The binder covered a surface where a helix of the target lay beside several strands, forming a largely hydrophobic patch with polar and charged side chains around its rim. The target was a polymerase beta nucleotidyltransferase domain-containing protein from Nitrospirillum, possibly just one domain of it, and the binder was a helical miniprotein of 63 residues. All structures and binding outcomes here were computed, not measured.

Target sequence: MNRVEHDNTRLASVTQAIWALVDKLAPRRIYMTASSSDEPGSFDWDFFIVLDNDASRRLWDGTFAENVLSGLGIRSQVTVAGVDDFRSALQVPHSLAAQVVEEGHLVFASRQHQHQEPPAHRLSA

Starting binder: SMTETDVFFKIYEAMVENGIGPKDLKDMDEIFEKFFELMESGMSPEEVLEIALKKIKELAEKR

Co-folded model of the target and the binder:
Amino acid sequence: MNRVEHDNTRLASVTQAIWALVDKLAPRRIYMTASSSDEPGSFDWDFFIVLDNDASRRLWDGTFAENVLSGLGIRSQVTVAGVDDFRSALQVPHSLAAQVVEEGHLVFASRQHQHQEPPAHRLSA
Amino acid sequence: SMTETDVFFKIYEAMVENGIGPKDLKDMDEIFEKFFELMESGMSPEEVLEIALKKIKELAEKR
Repeated sequence: MNRVEHDNTRLASVTQAIWALVDKLAPRRIYMTASSSDEPGSFDWDFFIVLDNDASRRLWDGTFAENVLSGLGIRSQVTVAGVDDFRSALQVPHSLAAQVVEEGHLVFASRQHQHQEPPAHRLSA
Repeated sequence: SMTETDVFFKIYEAMVENGIGPKDLKDMDEIFEKFFELMESGMSPEEVLEIALKKIKELAEKR
């Protein structure tokens, strides 16, 4: 498989991953970054998932989401935050949440909450 | 110096901003099939992004 075909296969799986996470976790937001490592066997997507504060306790350490993605053949690192913790962390310069909003990619947002939770660094009109 | 991956995620961000999501599978499939075809034809990433963003806005306005 050449580089172009590998990249297309990798990118096509992103949609499948997002759909599965939305279905299984009911998240408020999902952000993604590409892994900075390009070592063989270490090519991963990094996910940052924002959940409602009352989400099931088993979702909070990221292991459930990582297992969902592993079942799809996707190697990942998942960080989870409740919406209140996420909102507070956005007030802190260089926090992981602030970094993810600045440098990551928003790939899912719940329509119910899109207009009520702008990032602290990025005011929406 | 925009990469293929950069364009892919900018398309995803635009879909989110315009309310096109996982329940719109036909629209998402159409956009990404076009993206892959244009990239394979050798079109620059910037041109591909411009075309994809126009399509996303057209689809959002039809809804």

The binder's first helix faced the target's helix, around L11, V14 and T15, and its strands, around W45, H105 and V107. A loop and a second helix added contacts near the target's W19 and N8. At each step, a script changed the baseline, the best design so far, and the result was compared with that baseline.

## Step 1: Y12F + E13M

Y12F + E13M was inferior by the score. In the binder's first helix, Y12 had hydrogen-bonded to the target's T15 and rested against I18 and V107, while E13 had hydrogen-bonded to the target's H105. The replacements removed the polar groups behind both bonds, but the variant had no reliable pose, and neither change could be blamed individually.

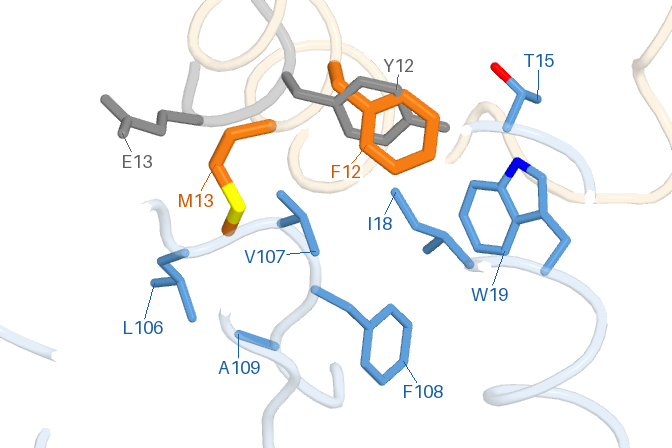
Y12F + E13M near the target's T15, I18 and V107, with old side chains gray, new ones orange and target residues blue. Only one of the repeated predictions is pictured each time, with dashes for its possible hydrogen bonds; a bond that most other predictions lack is treated as absent in the text.

## Step 2: F8S

On its own, F8S proved far inferior by the score. The binder's F8 had pressed its ring against L11 and V14 on the target's helix, and with serine no dependable pose emerged. A small polar side chain probably left that greasy patch uncovered.

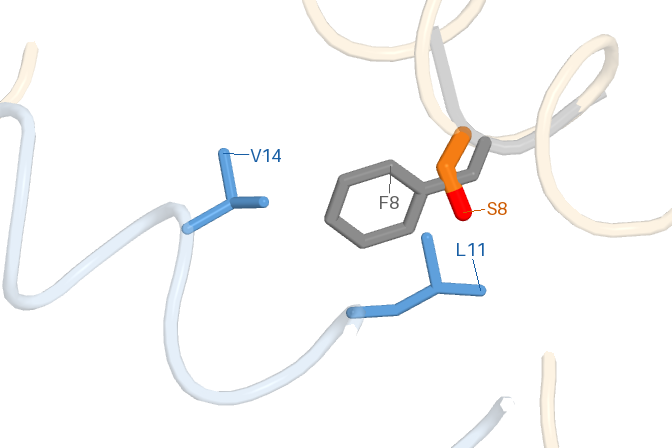
F8S laid onto the earlier pose, beside the target's L11 and V14.

## Step 3: F8Y + E13P

The score placed F8Y + E13P far below the baseline, and the pose was uncertain. Tyrosine kept a ring at the position facing the target's L11 and V14. Proline removed the glutamate that had bonded to the target's H105 and, lacking a backbone amide hydrogen, may also have disrupted the binder's first helix.

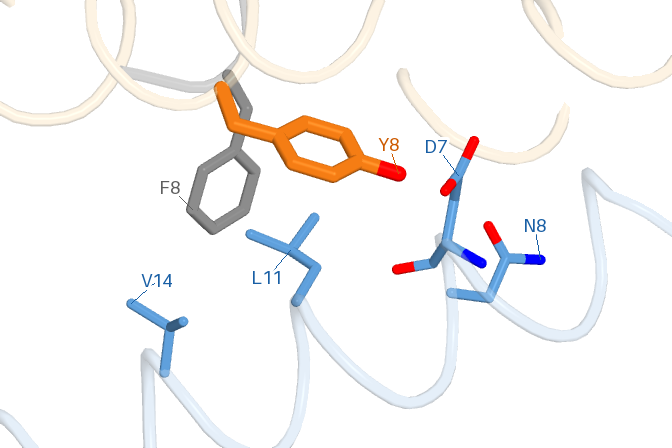
F8Y near the target's D7, N8, L11 and V14.

## Step 4: F9Y + F36L

F9Y + F36L came out inferior by the score, without a trustworthy pose. The binder's F9 had nestled among the target's M32, W45, H105 and V107, where an added hydroxyl might have been hard to accommodate. F36, in the second helix, had covered the target's N8 and L11, and leucine offered less surface. Either change could have mattered.

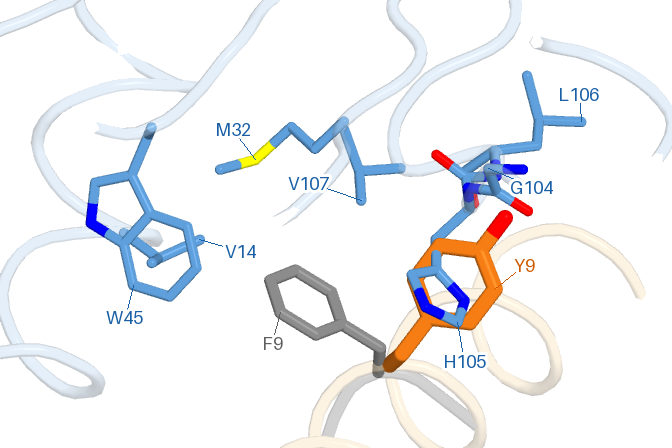
F9Y laid onto the earlier pose, among the target's M32, W45, H105 and V107.

## Step 5: F9Y + F36Y

Combining F9Y with F36Y gave a design far inferior by the score, again with no reliable placement. Both rings now carried hydroxyls. Since only binder position 36 differed from step 4, tyrosine appeared to suit that spot by the target's N8 and L11 less than leucine did, at least alongside F9Y.

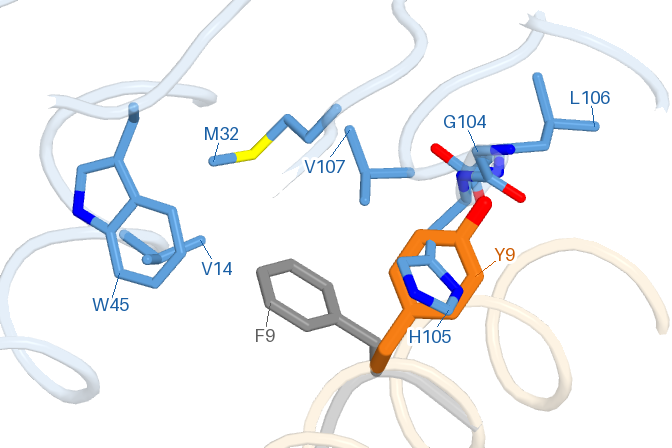
F9Y overlaid on the earlier pose, with the target's V14, M32, W45 and V107.

## Step 6: E4R

E4R was superior by the score and became the baseline. Near the start of the binder's first helix, E4 had sat close to the target's D7, negative beside negative. Arginine formed a salt bridge with D7 instead, so the gain plausibly came from turning repulsion into attraction. Elsewhere, the binder's K23 no longer lay near the target's similarly charged R111.

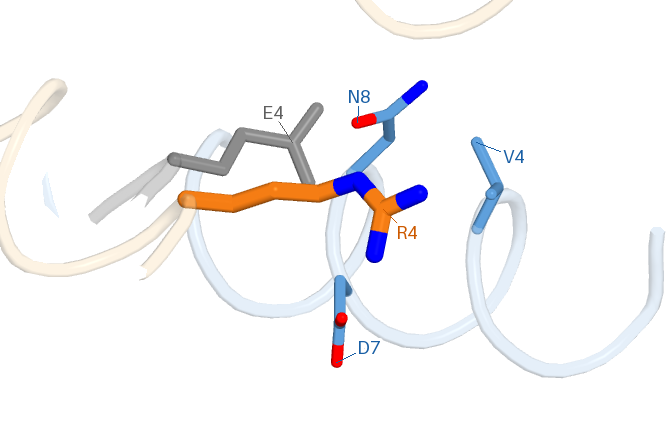
E4R beside the target's V4, D7 and N8.

## Step 7: F8Y

By the score, F8Y alone was inferior to the new baseline. Tyrosine preserved the packing against the target's L11 and V14 and added hydrogen bonds to T15 and to the backbone of L11 and T15. The binder's E40 also reached the target's V4. These added contacts did not explain the decline, and the baseline kept F8.

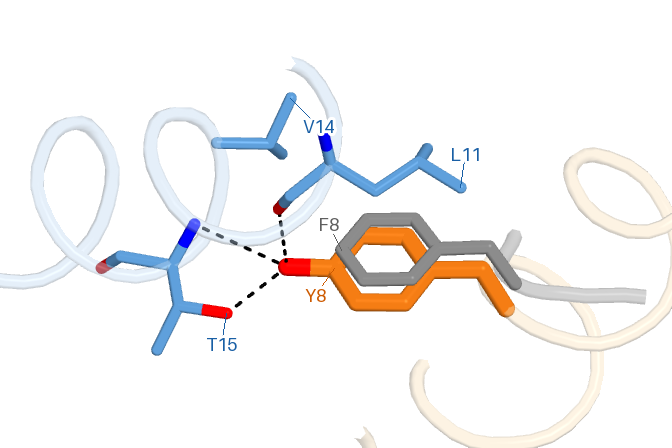
F8Y against the target's L11, V14 and T15.

## Step 8: F8W + E13Q

With F8W + E13Q, the design was far inferior by the score and could not be placed with confidence. Tryptophan may have been too bulky for the space that F8 had filled by the target's L11 and V14. However, glutamine also removed the charge facing the target's H105, so the cause stayed open.

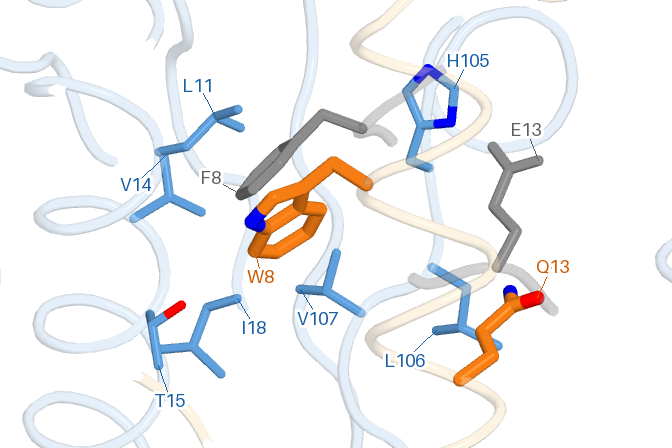
F8W + E13Q with the target's L11, V14, T15 and H105.

## Step 9: R4Y + E13R

R4Y + E13R ranked as inferior by the score. Tyrosine gave up the salt bridge and only grazed the target's D7 and L11. Arginine at binder position 13 lost the hydrogen bond and packing with the target's H105, merely brushing L106. New contacts from the binder's M39 to the target's V4 and N8 apparently did not compensate.

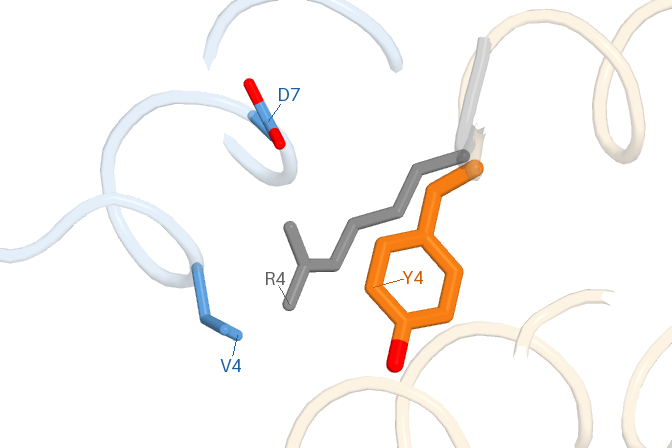
R4Y near the target's V4 and D7.

## Step 10: E13P

The single change E13P was far inferior by the score. Where glutamate had bonded to the target's H105, proline left no credible pose. Distortion of the binder's first helix was a likely reason, and this change could have been enough to account for step 3.

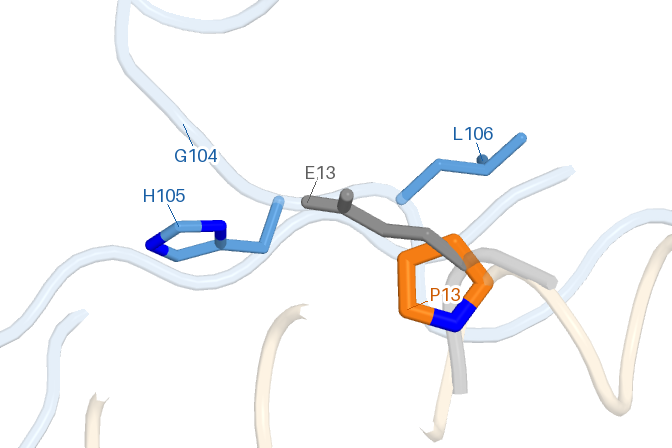
E13P beside the target's G104, H105 and L106.

## Step 11: Y12L + L25Y

Y12L + L25Y emerged superior by the score, and both changes were carried forward. Leucine kept the packing on the target's I18 and V107 but lost the hydrogen bond to T15, which was therefore dispensable in this design. In the second helix, Y25 only skimmed the target's W19, where L25 had packed. The binder's F32 gained contact with the target's T15. These shifts offered no clear explanation, and neither change was tested alone.

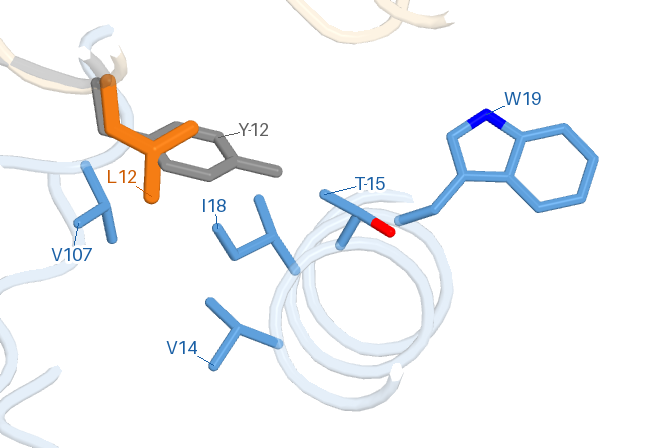
Y12L among the target's T15, I18, W19 and V107.

## Step 12: F35M + F36H

Changing the second helix by F35M + F36H made the design far inferior by the score. Both phenylalanines had leaned on the target's L11, with F36 also covering N8 and A12. Flexible methionine and more polar histidine may have made a poorer hydrophobic cover, though no reliable pose was available to confirm it.

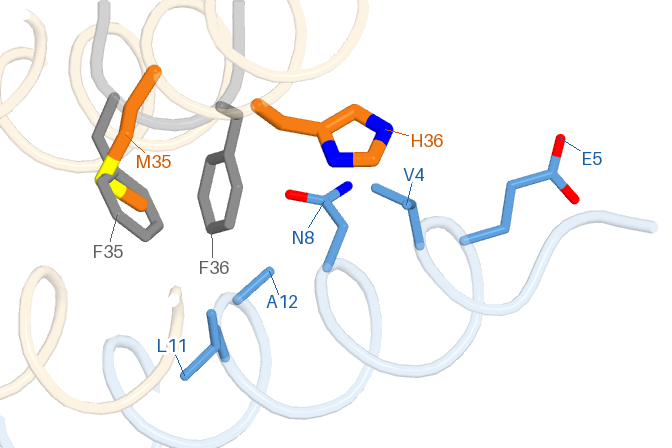
F35M + F36H near the target's N8, L11 and A12.

## Step 13: F8Y + G21Q

F8Y + G21Q was superior by the score and took over as the baseline. Y8 still packed on the target's L11 and V14, and now hydrogen-bonded to T15 and its backbone. In the binder's loop, G21 had made no lasting contact, whereas glutamine lay against the target's F108 and hydrogen-bonded to the backbone of A109.

The binder's V16 also reached the target's A109, and Y25 settled against T15 and Q16. Meanwhile, the binder's E13, P22 and F32 lost their packing on the target's H105, F108 and T15, respectively. Step 7 made glutamine a tempting explanation, but the baseline had changed since then and G21Q was never tried alone.

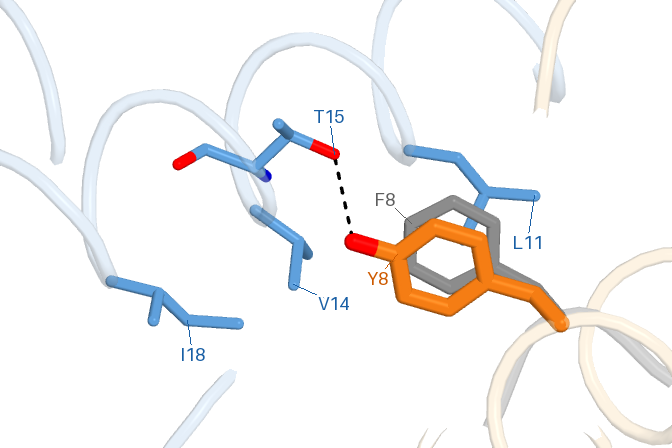
F8Y with the target's L11, V14, T15 and I18.

## Step 14: I31A

I31A turned out far inferior by the score. Neither side chain at this position in the binder's second helix made steady contact with the target. Yet the binder's M28 lost its packing on the target's T15 and W19, and Y25 left Q16, while Y8, P22 and Y25 gained other contacts. Isoleucine may have supported the binder's own fold, holding the second helix in position.

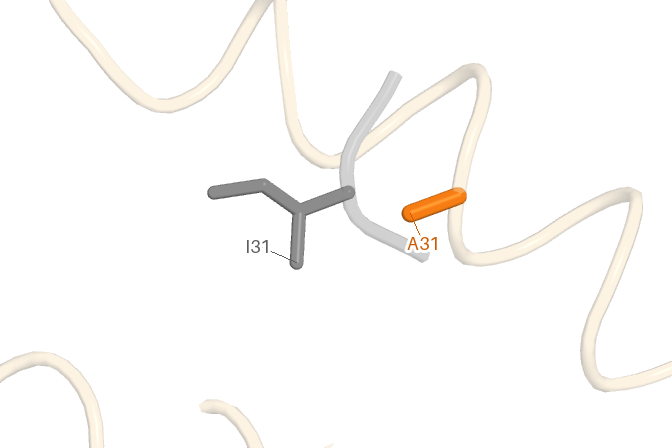
I31A, with no target residue close enough to draw.

## Step 15: T5V + F32L

The pair T5V + F32L was inferior by the score. In the first helix, T5 had packed on the target's L11, while valine only lightly touched D7, R10, L11 and W45. Binder position 32 had no steady target contact before or after, and the binder's R4 lost a hydrogen bond to the target's N8. The smaller leucine might have altered the binder's internal packing, but the two effects were not separated.

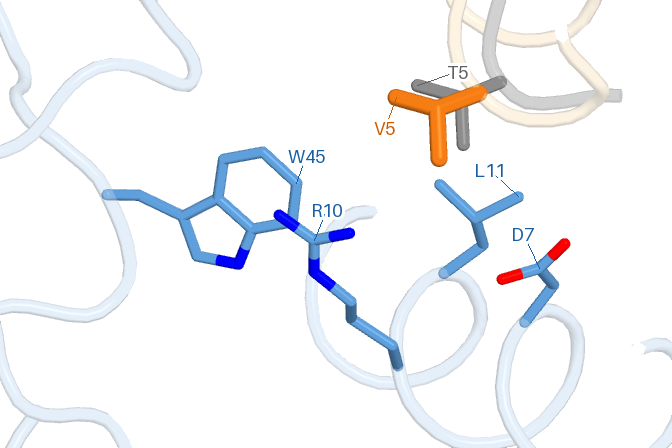
T5V near the target's D7, R10, L11 and W45.

## Step 16: T5V + E13K

T5V + E13K was superior by the score, and both changes were kept. Valine, which has a methyl in place of threonine's hydroxyl, this time packed on the target's D7 and W45 as well as L11. The binder's E13 had by now only grazed the target's G104, H105 and L106, and lysine just brushed L106, so there was little contact to lose. The binder's Y8 lost its bond to the backbone of the target's T15. Broader packing by valine could have helped, though lysine's charge might also have contributed.

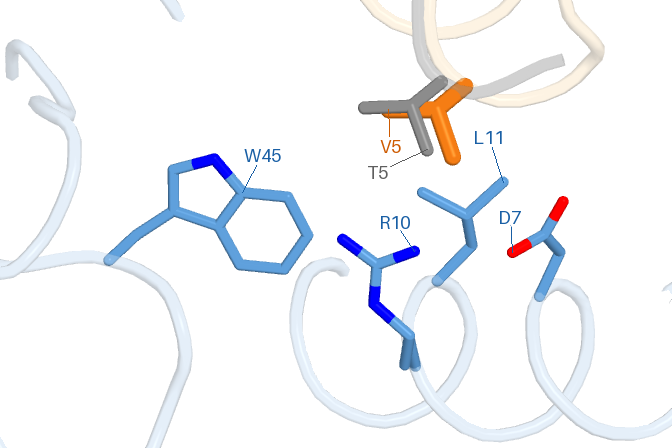
T5V against the target's D7, R10, L11 and W45.

## What the target wanted

Step 16 produced the best design overall, far superior to the start by the score and with a confidently predicted interface. It carried E4R + T5V + F8Y + Y12L + E13K + G21Q + L25Y.

Final binder: SMTRVDVYFKILKAMVENGIQPKDYKDMDEIFEKFFELMESGMSPEEVLEIALKKIKELAEKR

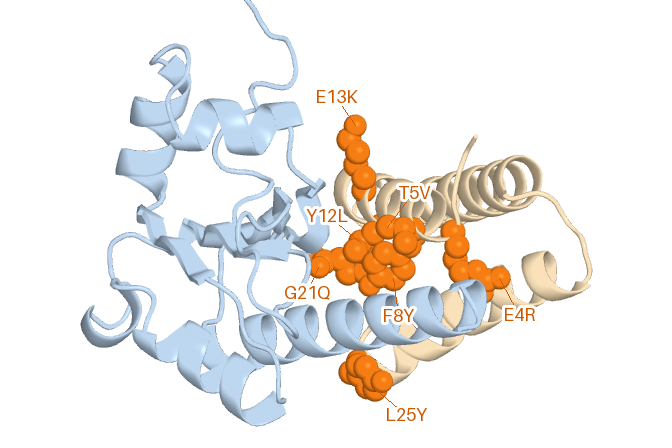
The final complex, with the target pale blue, the binder pale orange and the changed side chains as orange spheres.

The predictions favored a hydrophobic face on the binder's first helix. F9 sat among the target's V14, M32, W45, H105 and V107, with V5 against L11 and W45, L12 against V107, and V16 along L106 to A109. Binder position 8 suited an aromatic ring over the target's L11 and V14, although tyrosine came out ahead only together with G21Q. From the second helix, Y25 and M28 covered the target's T15 and W19, and F36 covered L11.

At the rim, the predictions preferred arginine to glutamate at binder position 4, near the target's D7; in the final model it hydrogen-bonded to N8. The best design also had glutamine at position 21, bonding to the backbone of the target's A109.

The computed results argued against serine at binder position 8, proline at 13, and alanine at 31, even though that last position lay off the interface. With less certainty, because they were tried only in pairs, they also disfavored tryptophan at 8 and replacing the phenylalanines at 9, 35 and 36.